# Side-chain recognition between a nanobody and a DUF4123 domain-containing protein

Target, from a DUF4123 domain-containing protein: MNMDTSNPLPDKLAQPFDTRAGYQAAFSAIISQAGHTLLMCEKDFAEIDLGCKRNFDLLWAFFSQPSPGRLQLLMQDSDYLGRHCPRFMQLYDRFTHLIELRVIPEHLRQWQKGWVVSDHKSYLIRHHYDWYRGELANDPQIVALLRQQFATLWEQSTSSNALQRLDL

Starting nanobody: EVQLVESGGGVVQPGGSLRLSCAASGFTFDFAYMAWYRQAAGIERELIASIVTTFLILYVDSVKGRFTISRDNSENTMYLQMNSLRAEDTGLYYCARYKEYFSDEAYWGQGTLVTVSS

Folding the sequences together gives this model.
């Protein structure tokens, strides 16, 4: 029997979601597949819980590889991460050199989409902060667009002192 | 080595039910992007359903409401519950695991035959 494991498939499938649980599952899924870079842009990360046990374990593995992964976070408001995500702050403290956070300046906050890009391969997008409609997919034109949009916002954003003590 | 082994095919009358299984090994099963495809005689393989998690499932219109894809991560197994089977559902059913999320390449099983005949 000849089992050819290299047969091509349609490459334009997207995994849509329209519930909070689906969005949270897609967020964990894209982290689980990341090899080298994760770029995340969200309002405040309150809907995602970066510090839940599952995401903590996935991110710990991502940073602990022999060639460690790197995470860049863009957000409009950093208060939620600092005040309500103690496991994420443990990750940040442990892997400070692999995690960078920046806050989008007020004049650029018309942006109402959340997104994550993994390497140059896949993306997760939430089309508006008011609901959980979006997709997990790999369209290379959209991946490239989101990476470019991330880089533009990143260069215009300021570093956050997210090491701000939880015991202030 | 990635291995995918389908089972559960057989002969069934129209309106009947079958449950297909895909036993997986050789990769981390959690969050693996997996799918069921079918191939009728003289036709290219076609996507039926795909799954990342229980919250991230896609069905093609022709099976929506009749077929249910699922996975059991503790058993490294994906399932396809097929209800209200029709003659046009006859074909060879393949388990697939995409090499990367939404890649145009996959690992394939050997297929399991489903025959719906009156």
């Amino acid at each position: 029997m000849n089992m050819d494991t290299s047969n091509p498939l349609p490459d334009k499938l997207a995994q849509p979601f329209d519930t909070r649980a689906g969005y949270q599952a897609a967020f964990s899924a894209i982290i689980s597949q990341a090899g080298h870079t994760l770029l995340m842009c969200e309002k405040d990360f309150a809907e995602i819980d970066l510090g839940c046990k599952r995401n903590f374990d996935l991110l710990w593995a991502f940073f602990s590889q022999p060639s460690p992964g790197r995470l860049q976070l863009l957000m409009q408001d950093s208060d939620y991460l600092g005040r309500h995500c103690p496991r994420f702050m443990q990750l940040y403290d442990r892997f400070t050199h692999l995690i960078e956070l920046r806050v989008i300046p007020e004049h650029l906050r018309q942006w109402q989409k959340g997104w994550v890009v993994s390497d140059h391969k896949s993306y997760l997008i939430r089309h508006h902060y008011d609901w959980y409609r979006g997709e997990l997919a790999n369209d290379p034109q959209i991946v490239a667009l989101l990476r470019q949009q991330f880089a533009t916002l990143w260069e215009q954003s300021t570093s956050s002192n997210a090491l701000q003590r939880l015991d202030l | 080595e990635v291995q995918l082994v389908e089972s559960g095919g057989g002969v069934v009358q129209p309106g009947g039910s079958l449950r297909l299984s895909c036993a997986a090994s050789g990769f981390t099963f959690d969050f693996a992007y997996m799918a069921w495809y079918r191939q009728a005689a003289g036709i290219e393989r076609e996507l039926i359903a795909s799954i990342v998690t229980t919250f991230l499932i896609l069905y093609v219109d022709s099976v929506k409401g009749r077929f249910t894809i699922s996975r059991d991560n503790s058993e490294n197994t994906m399932y396809l519950q097929m209800n209200s089977l029709r003659a046009e559902d006859t074909g060879l059913y393949y388990c697939a695991r995409y090499k990367e999320y939404f890649s145009d390449e996959a690992y394939w099983g050997q297929g399991t035959l489903v025959t719906v005949s009156s």

Numbering runs sequentially along each chain, without an antibody scheme. All structures were modelled, so every binding effect is a prediction rather than a measurement.

The site combined helices, strands and loops. On the helical part, binder F31 lay against target S28, A29, S32, R54 and L58, while binder F55 and L56 covered target A21, A25 and A26. From CDR3, Y101 and F102 reached the region around target L136 and N138, and binder E100 formed a salt bridge with target K121. Binder Y37, Y98 and W108 gathered around L9 in a target loop.

## F55E and I57T

These CDR2 edits together made the predicted hold on the target far tighter. Binder E55 kept the phenylalanine's contact with target A21 but not A25, and T57 preserved the backbone hydrogen bond to target Q15. Binder L58 also came against target P16. Polar side chains may suit these positions better, though neither edit could be credited alone. This variant became the reference, the design on which further edits were made and judged.

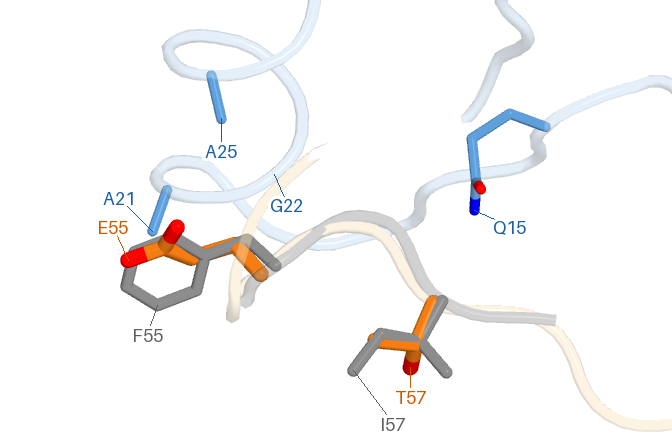
F55E and I57T, with old side chains in gray, new ones in orange, and target Q15, A21, G22 and A25 in blue. In every panel, a dashed line is a polar contact in that particular model; a bond that most other predictions lack is treated as absent in the text.

## F31Q

The F31Q variant's computed engagement with the target faded sharply. The CDR1 phenylalanine had covered target S28, A29, S32 and R54, whereas the glutamine variant could not be placed reliably. A flexible amide was probably a poor substitute for a flat, nonpolar ring on this helical surface.

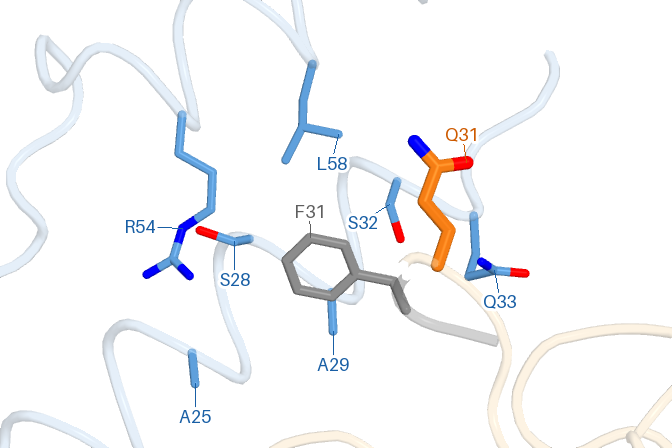
F31Q laid onto the earlier pose, with target S28, A29, S32 and R54.

## A106M

The A106M substitution in CDR3 greatly reduced predicted affinity. The alanine had made no consistent contact with the target, yet methionine left the binding mode uncertain. Lost contacts could not explain this, but the loop may have had little room for a larger residue.

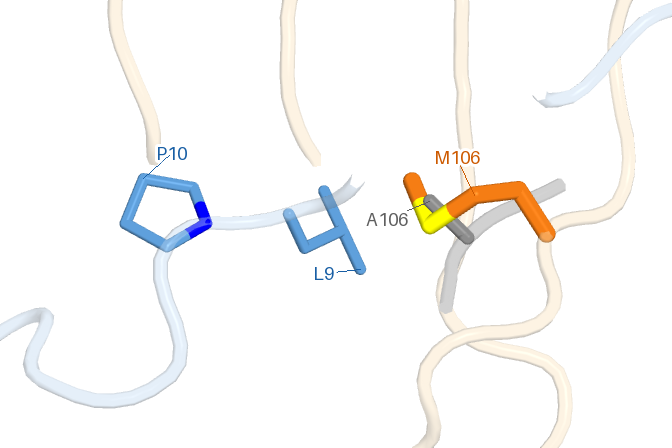
A106M with target L9 and P10.

## F102R and E105T

Carrying F102R and E105T in CDR3, the binder was expected to attach much less firmly. Binder F102 had touched target L13, A14, Q15, L136, A137 and N138, while binder E105 had no regular partner. No dependable complex emerged. Putting a charge into that largely nonpolar patch seemed the likelier cause, although the edits were not separated.

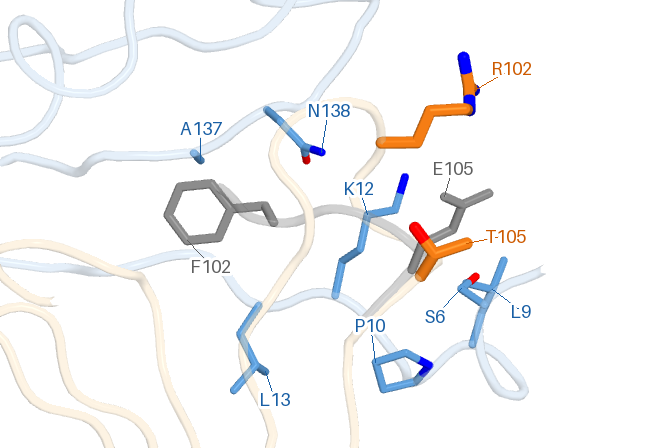
F102R and E105T laid onto the earlier pose, with target L9, L13, A137 and N138.

## Y101F

The modelled effect of Y101F on affinity was strongly detrimental. The CDR3 tyrosine had rested against target A29, Q33 and L136, and without its hydroxyl the binder found no convincing placement. That group may have suited the polar surroundings of target Q33, but the reference showed no hydroxyl hydrogen bond to account for the loss.

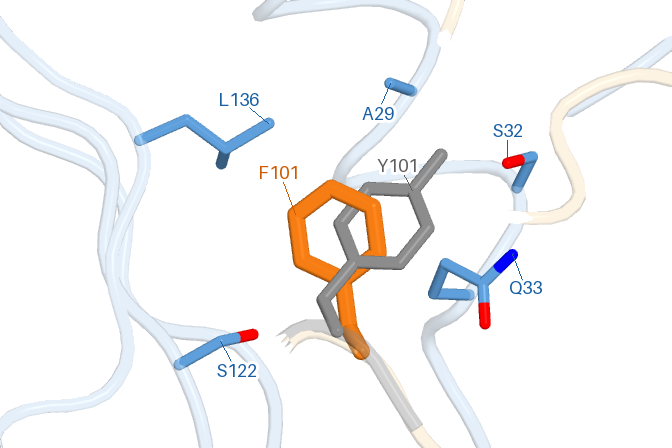
Y101F with target A29, Q33 and L136.

## F31Y and E55D

With F31Y in CDR1 and E55D in CDR2, the predicted hold became far looser. One edit added a hydroxyl to the ring lying against target S28, A29, S32 and R54, and the other shortened the side chain meeting target A21. The resulting complex was too uncertain to show which of these conservative changes mattered.

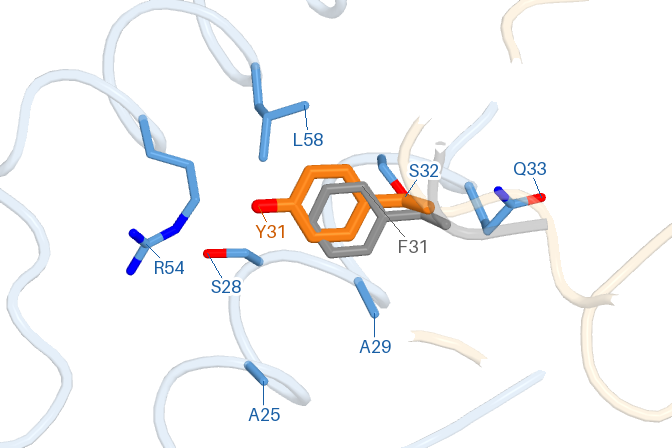
F31Y with target S28, A29, S32 and R54.

## T53V and F102G

Modelled engagement fell steeply with T53V and F102G, and no clear binding mode remained. In CDR2, valine exchanged a hydroxyl for a methyl beside target A25. In CDR3, glycine removed the ring spanning target L13 and L136. The missing ring plausibly cost more, but the pairing left that unresolved.

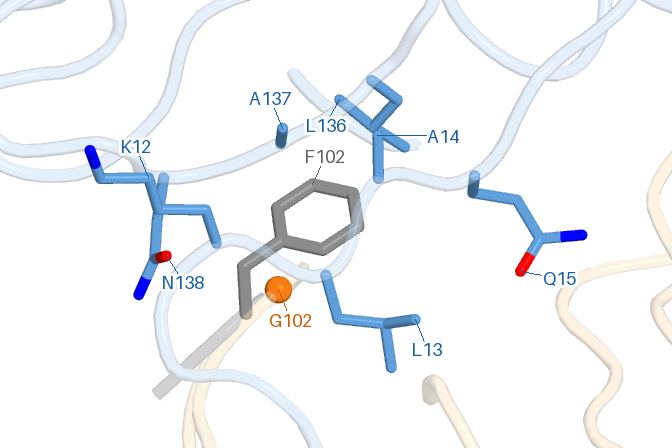
F102G with target L13, Q15, L136 and N138.

## T53W

The T53W substitution severely lowered computed affinity. The CDR2 threonine had sat against target A25, while the tryptophan variant had no trustworthy position on the target. A bulky indole may not have fitted so close to the helix.

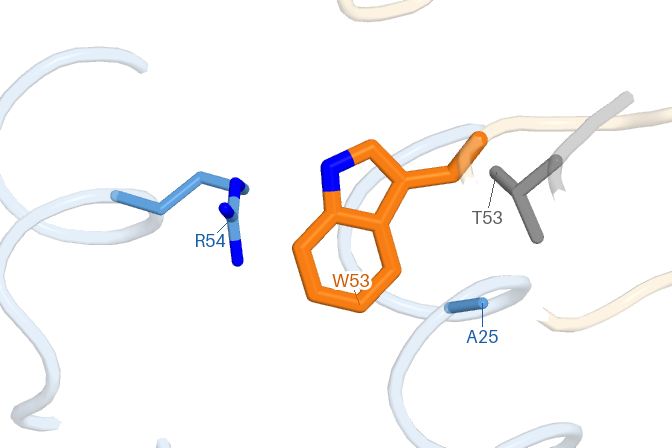
T53W with target A25 and R54.

## Y33H

Carrying Y33H in CDR1, the binder was predicted to attach more firmly. The tyrosine had only grazed target L13, and histidine made no persistent contact. Elsewhere, binder Y37 met target L9, binder E55 reached target A25, and the backbone of binder Y101 hydrogen-bonded to target N138. The benefit therefore appeared indirect, with the smaller ring perhaps letting its neighbours settle. Y33H joined F55E and I57T in the reference.

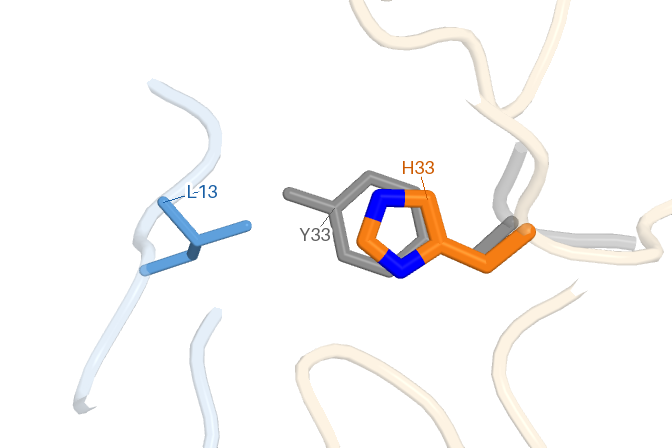
Y33H with target L13.

## L56T and D104M

The expected effect of L56T with D104M on affinity was highly unfavorable. In CDR2, L56 had covered target Q15, G22, A25 and A26, while D104 in CDR3 had brushed target L9. The variant adopted a different pose, with T56 against target Q148 and M104 against target L145. Losing leucine's nonpolar fit to the helix may have released the original site, though methionine could also have contributed.

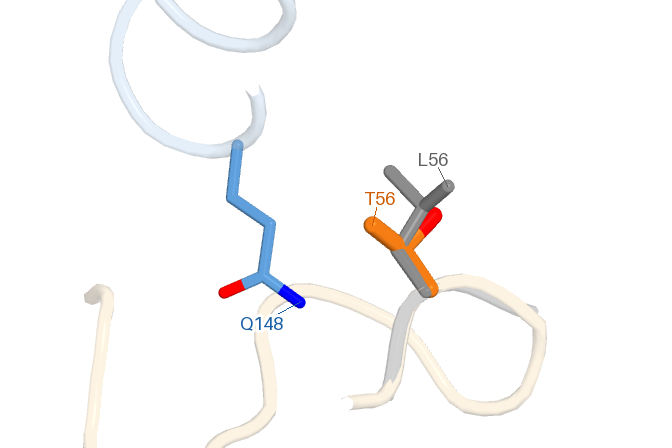
L56T with target Q148, the old binder laid onto the new pose.

## S103N

After the CDR3 edit S103N, the computed hold was much looser. Serine had made only glancing contact with target N138, and asparagine left the complex poorly defined. So slight a contact explained little, although a larger side chain might have disturbed the loop beside binder F102.

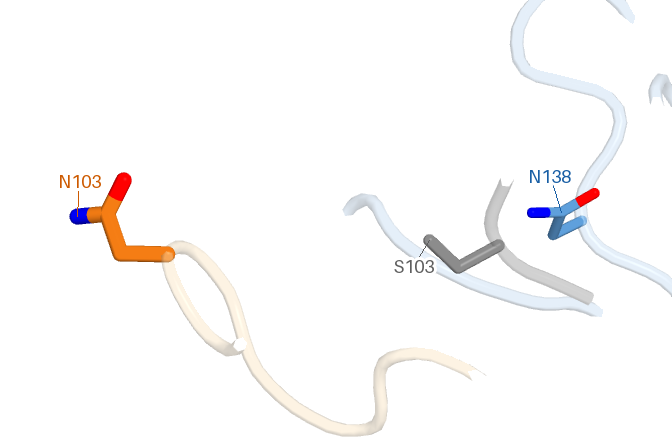
S103N laid onto the earlier pose, with target N138.

## Y107M

The Y107M variant's predicted engagement faded. The CDR3 tyrosine had leaned on target M3, whereas methionine found no lasting partner. Binder F102 also lost its contact with target L136 and its backbone hydrogen bond to target N138. A new hydrogen bond from binder Y101 to the backbone of target A29 apparently did not compensate. The ring at 107 may have helped position the loop.

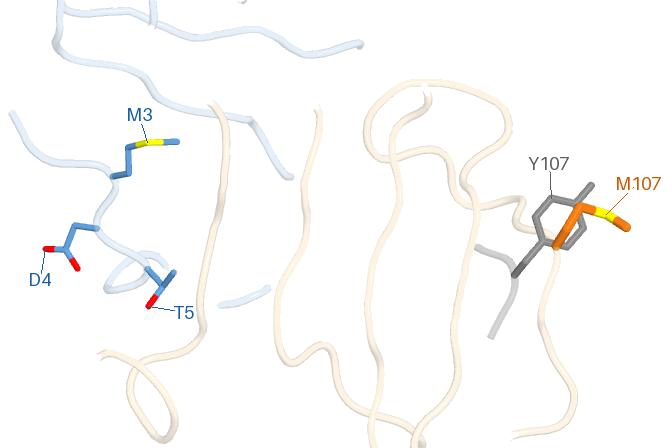
Y107M with target M3, D4 and T5.

## A106D

The A106D substitution cut modelled affinity heavily. Unlike alanine, aspartate reached target L9, but the binder shifted. Its E100 lost the salt bridge to target K121, its E55 left target A25, and its Y101 left target A29. Since both methionine and aspartate fared badly here, size seemed a better explanation than charge alone.

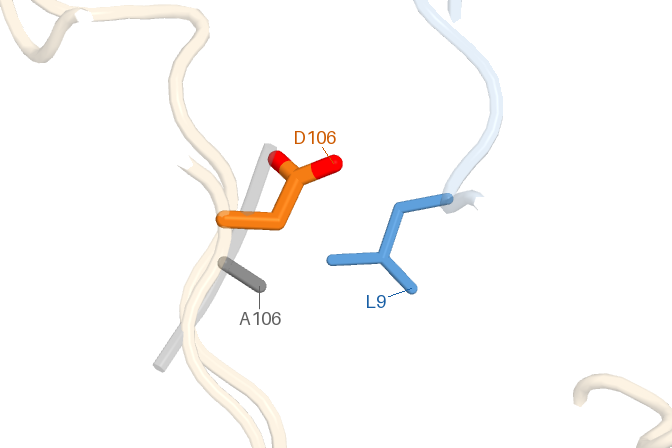
A106D with target L9.

## F102N

Carrying F102N, the binder was expected to attach far less firmly. Of the broad target patch under the phenylalanine, asparagine retained only N138. Binder S50 and V52 gained contacts with target Q15, as did binder L56 with target F17, while binder E55 lost target A25. Like the arginine and glycine variants, this single edit suggested a need for a large nonpolar side chain at 102.

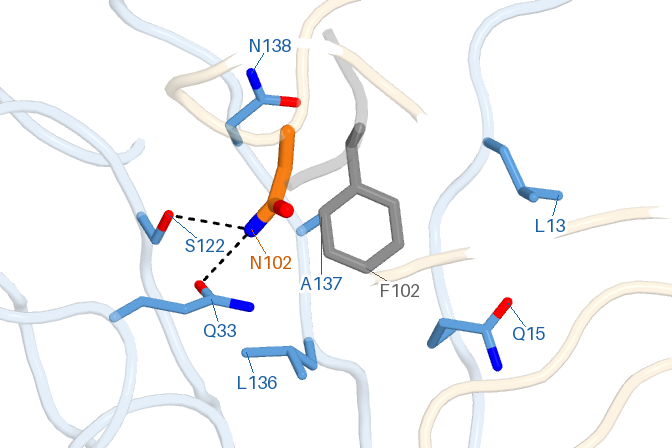
F102N with target L13, Q15, L136, A137 and N138.

## S103Y

The predicted effect of S103Y on affinity was severely detrimental. Once tyrosine replaced the serine that had skimmed target N138, the binder could not be positioned with confidence. Taken with S103N, this pointed to limited space at this part of CDR3.

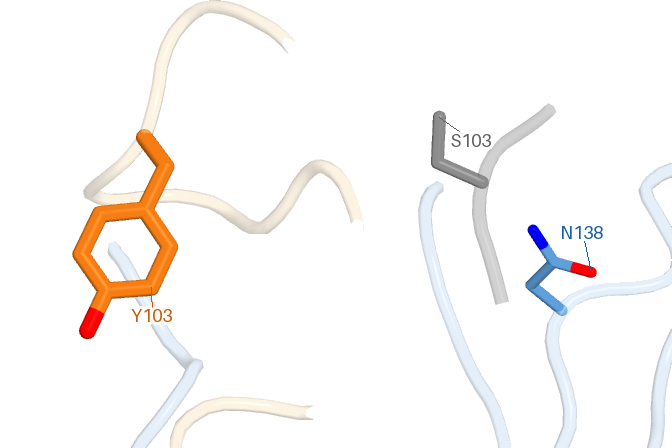
S103Y laid onto the earlier pose, with target N138.

## Y101P

Y101P left the modelled hold far looser. In a shifted pose, proline touched target Q33 and S122 but lacked the tyrosine's contacts with target A29 and L136 and its backbone hydrogen bond to target N138. Binder E55 also parted from target A25. Proline restricts the backbone and, like phenylalanine, has no hydroxyl, so the position may have needed the complete tyrosine.

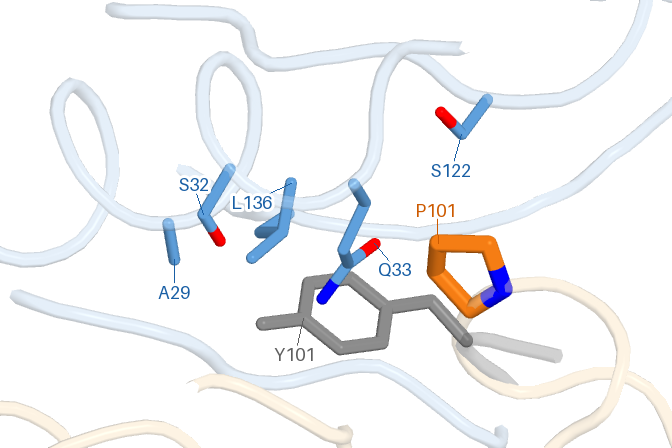
Y101P with target A29, Q33, S122 and L136.

## V52I

The V52I variant's computed engagement intensified. The CDR2 valine had only just reached target A29, whereas isoleucine settled against target Q15. Its extra carbon probably improved the fit to that strand while preserving a branched, nonpolar shape. The edit was retained.

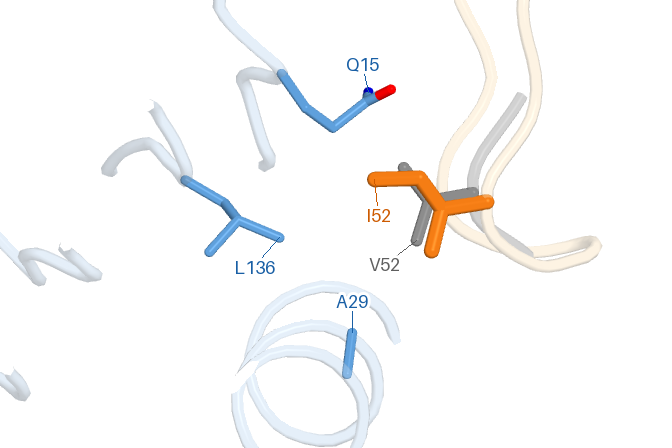
V52I with target Q15, A29 and L136.

## The design carrying Y33H, V52I, F55E and I57T

This variant ranked highest in the series, with a confidently modelled interface and predicted binding far better than that of the starting nanobody.

Its sequence: EVQLVESGGGVVQPGGSLRLSCAASGFTFDFAHMAWYRQAAGIERELIASIITTELTLYVDSVKGRFTISRDNSENTMYLQMNSLRAEDTGLYYCARYKEYFSDEAYWGQGTLVTVSS

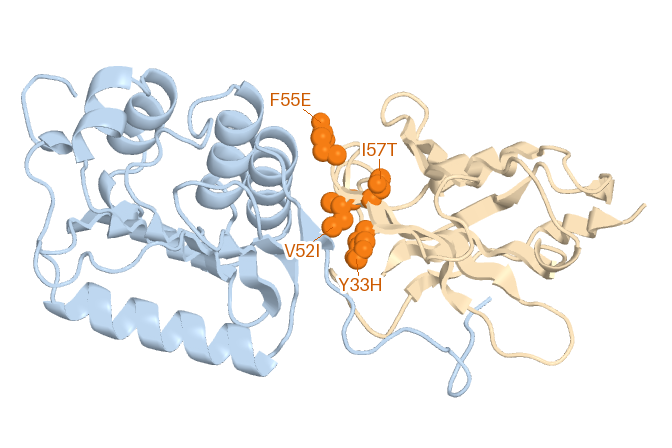
The whole complex, with the target in pale blue, the binder in pale orange and the side chains from Y33H, V52I, F55E and I57T as orange spheres.

## What the target asked of a binder

The predictions favored an interface carried by aromatic binder residues: F31 on the helical surface, Y101 with its hydroxyl intact beside target Q33, and F102 across the patch from target L13 to L136. Binder Y107 appeared to lend support. In CDR2, they favored isoleucine at 52 against target Q15, the polar pair E55 and T57, and probably leucine at 56 over the small residues of the target helix. The best design also kept the salt bridge from binder E100 to target K121 and the contacts of binder Y37 and Y98 with target L9, though those positions were never edited.

At the binder's margins, the predictions preferred histidine to tyrosine at 33, and small residues at 53, 103 and 106. They argued against adding bulk at those small residues, placing polar side chains at 31 or 102, or replacing the tyrosine at 101, even with phenylalanine.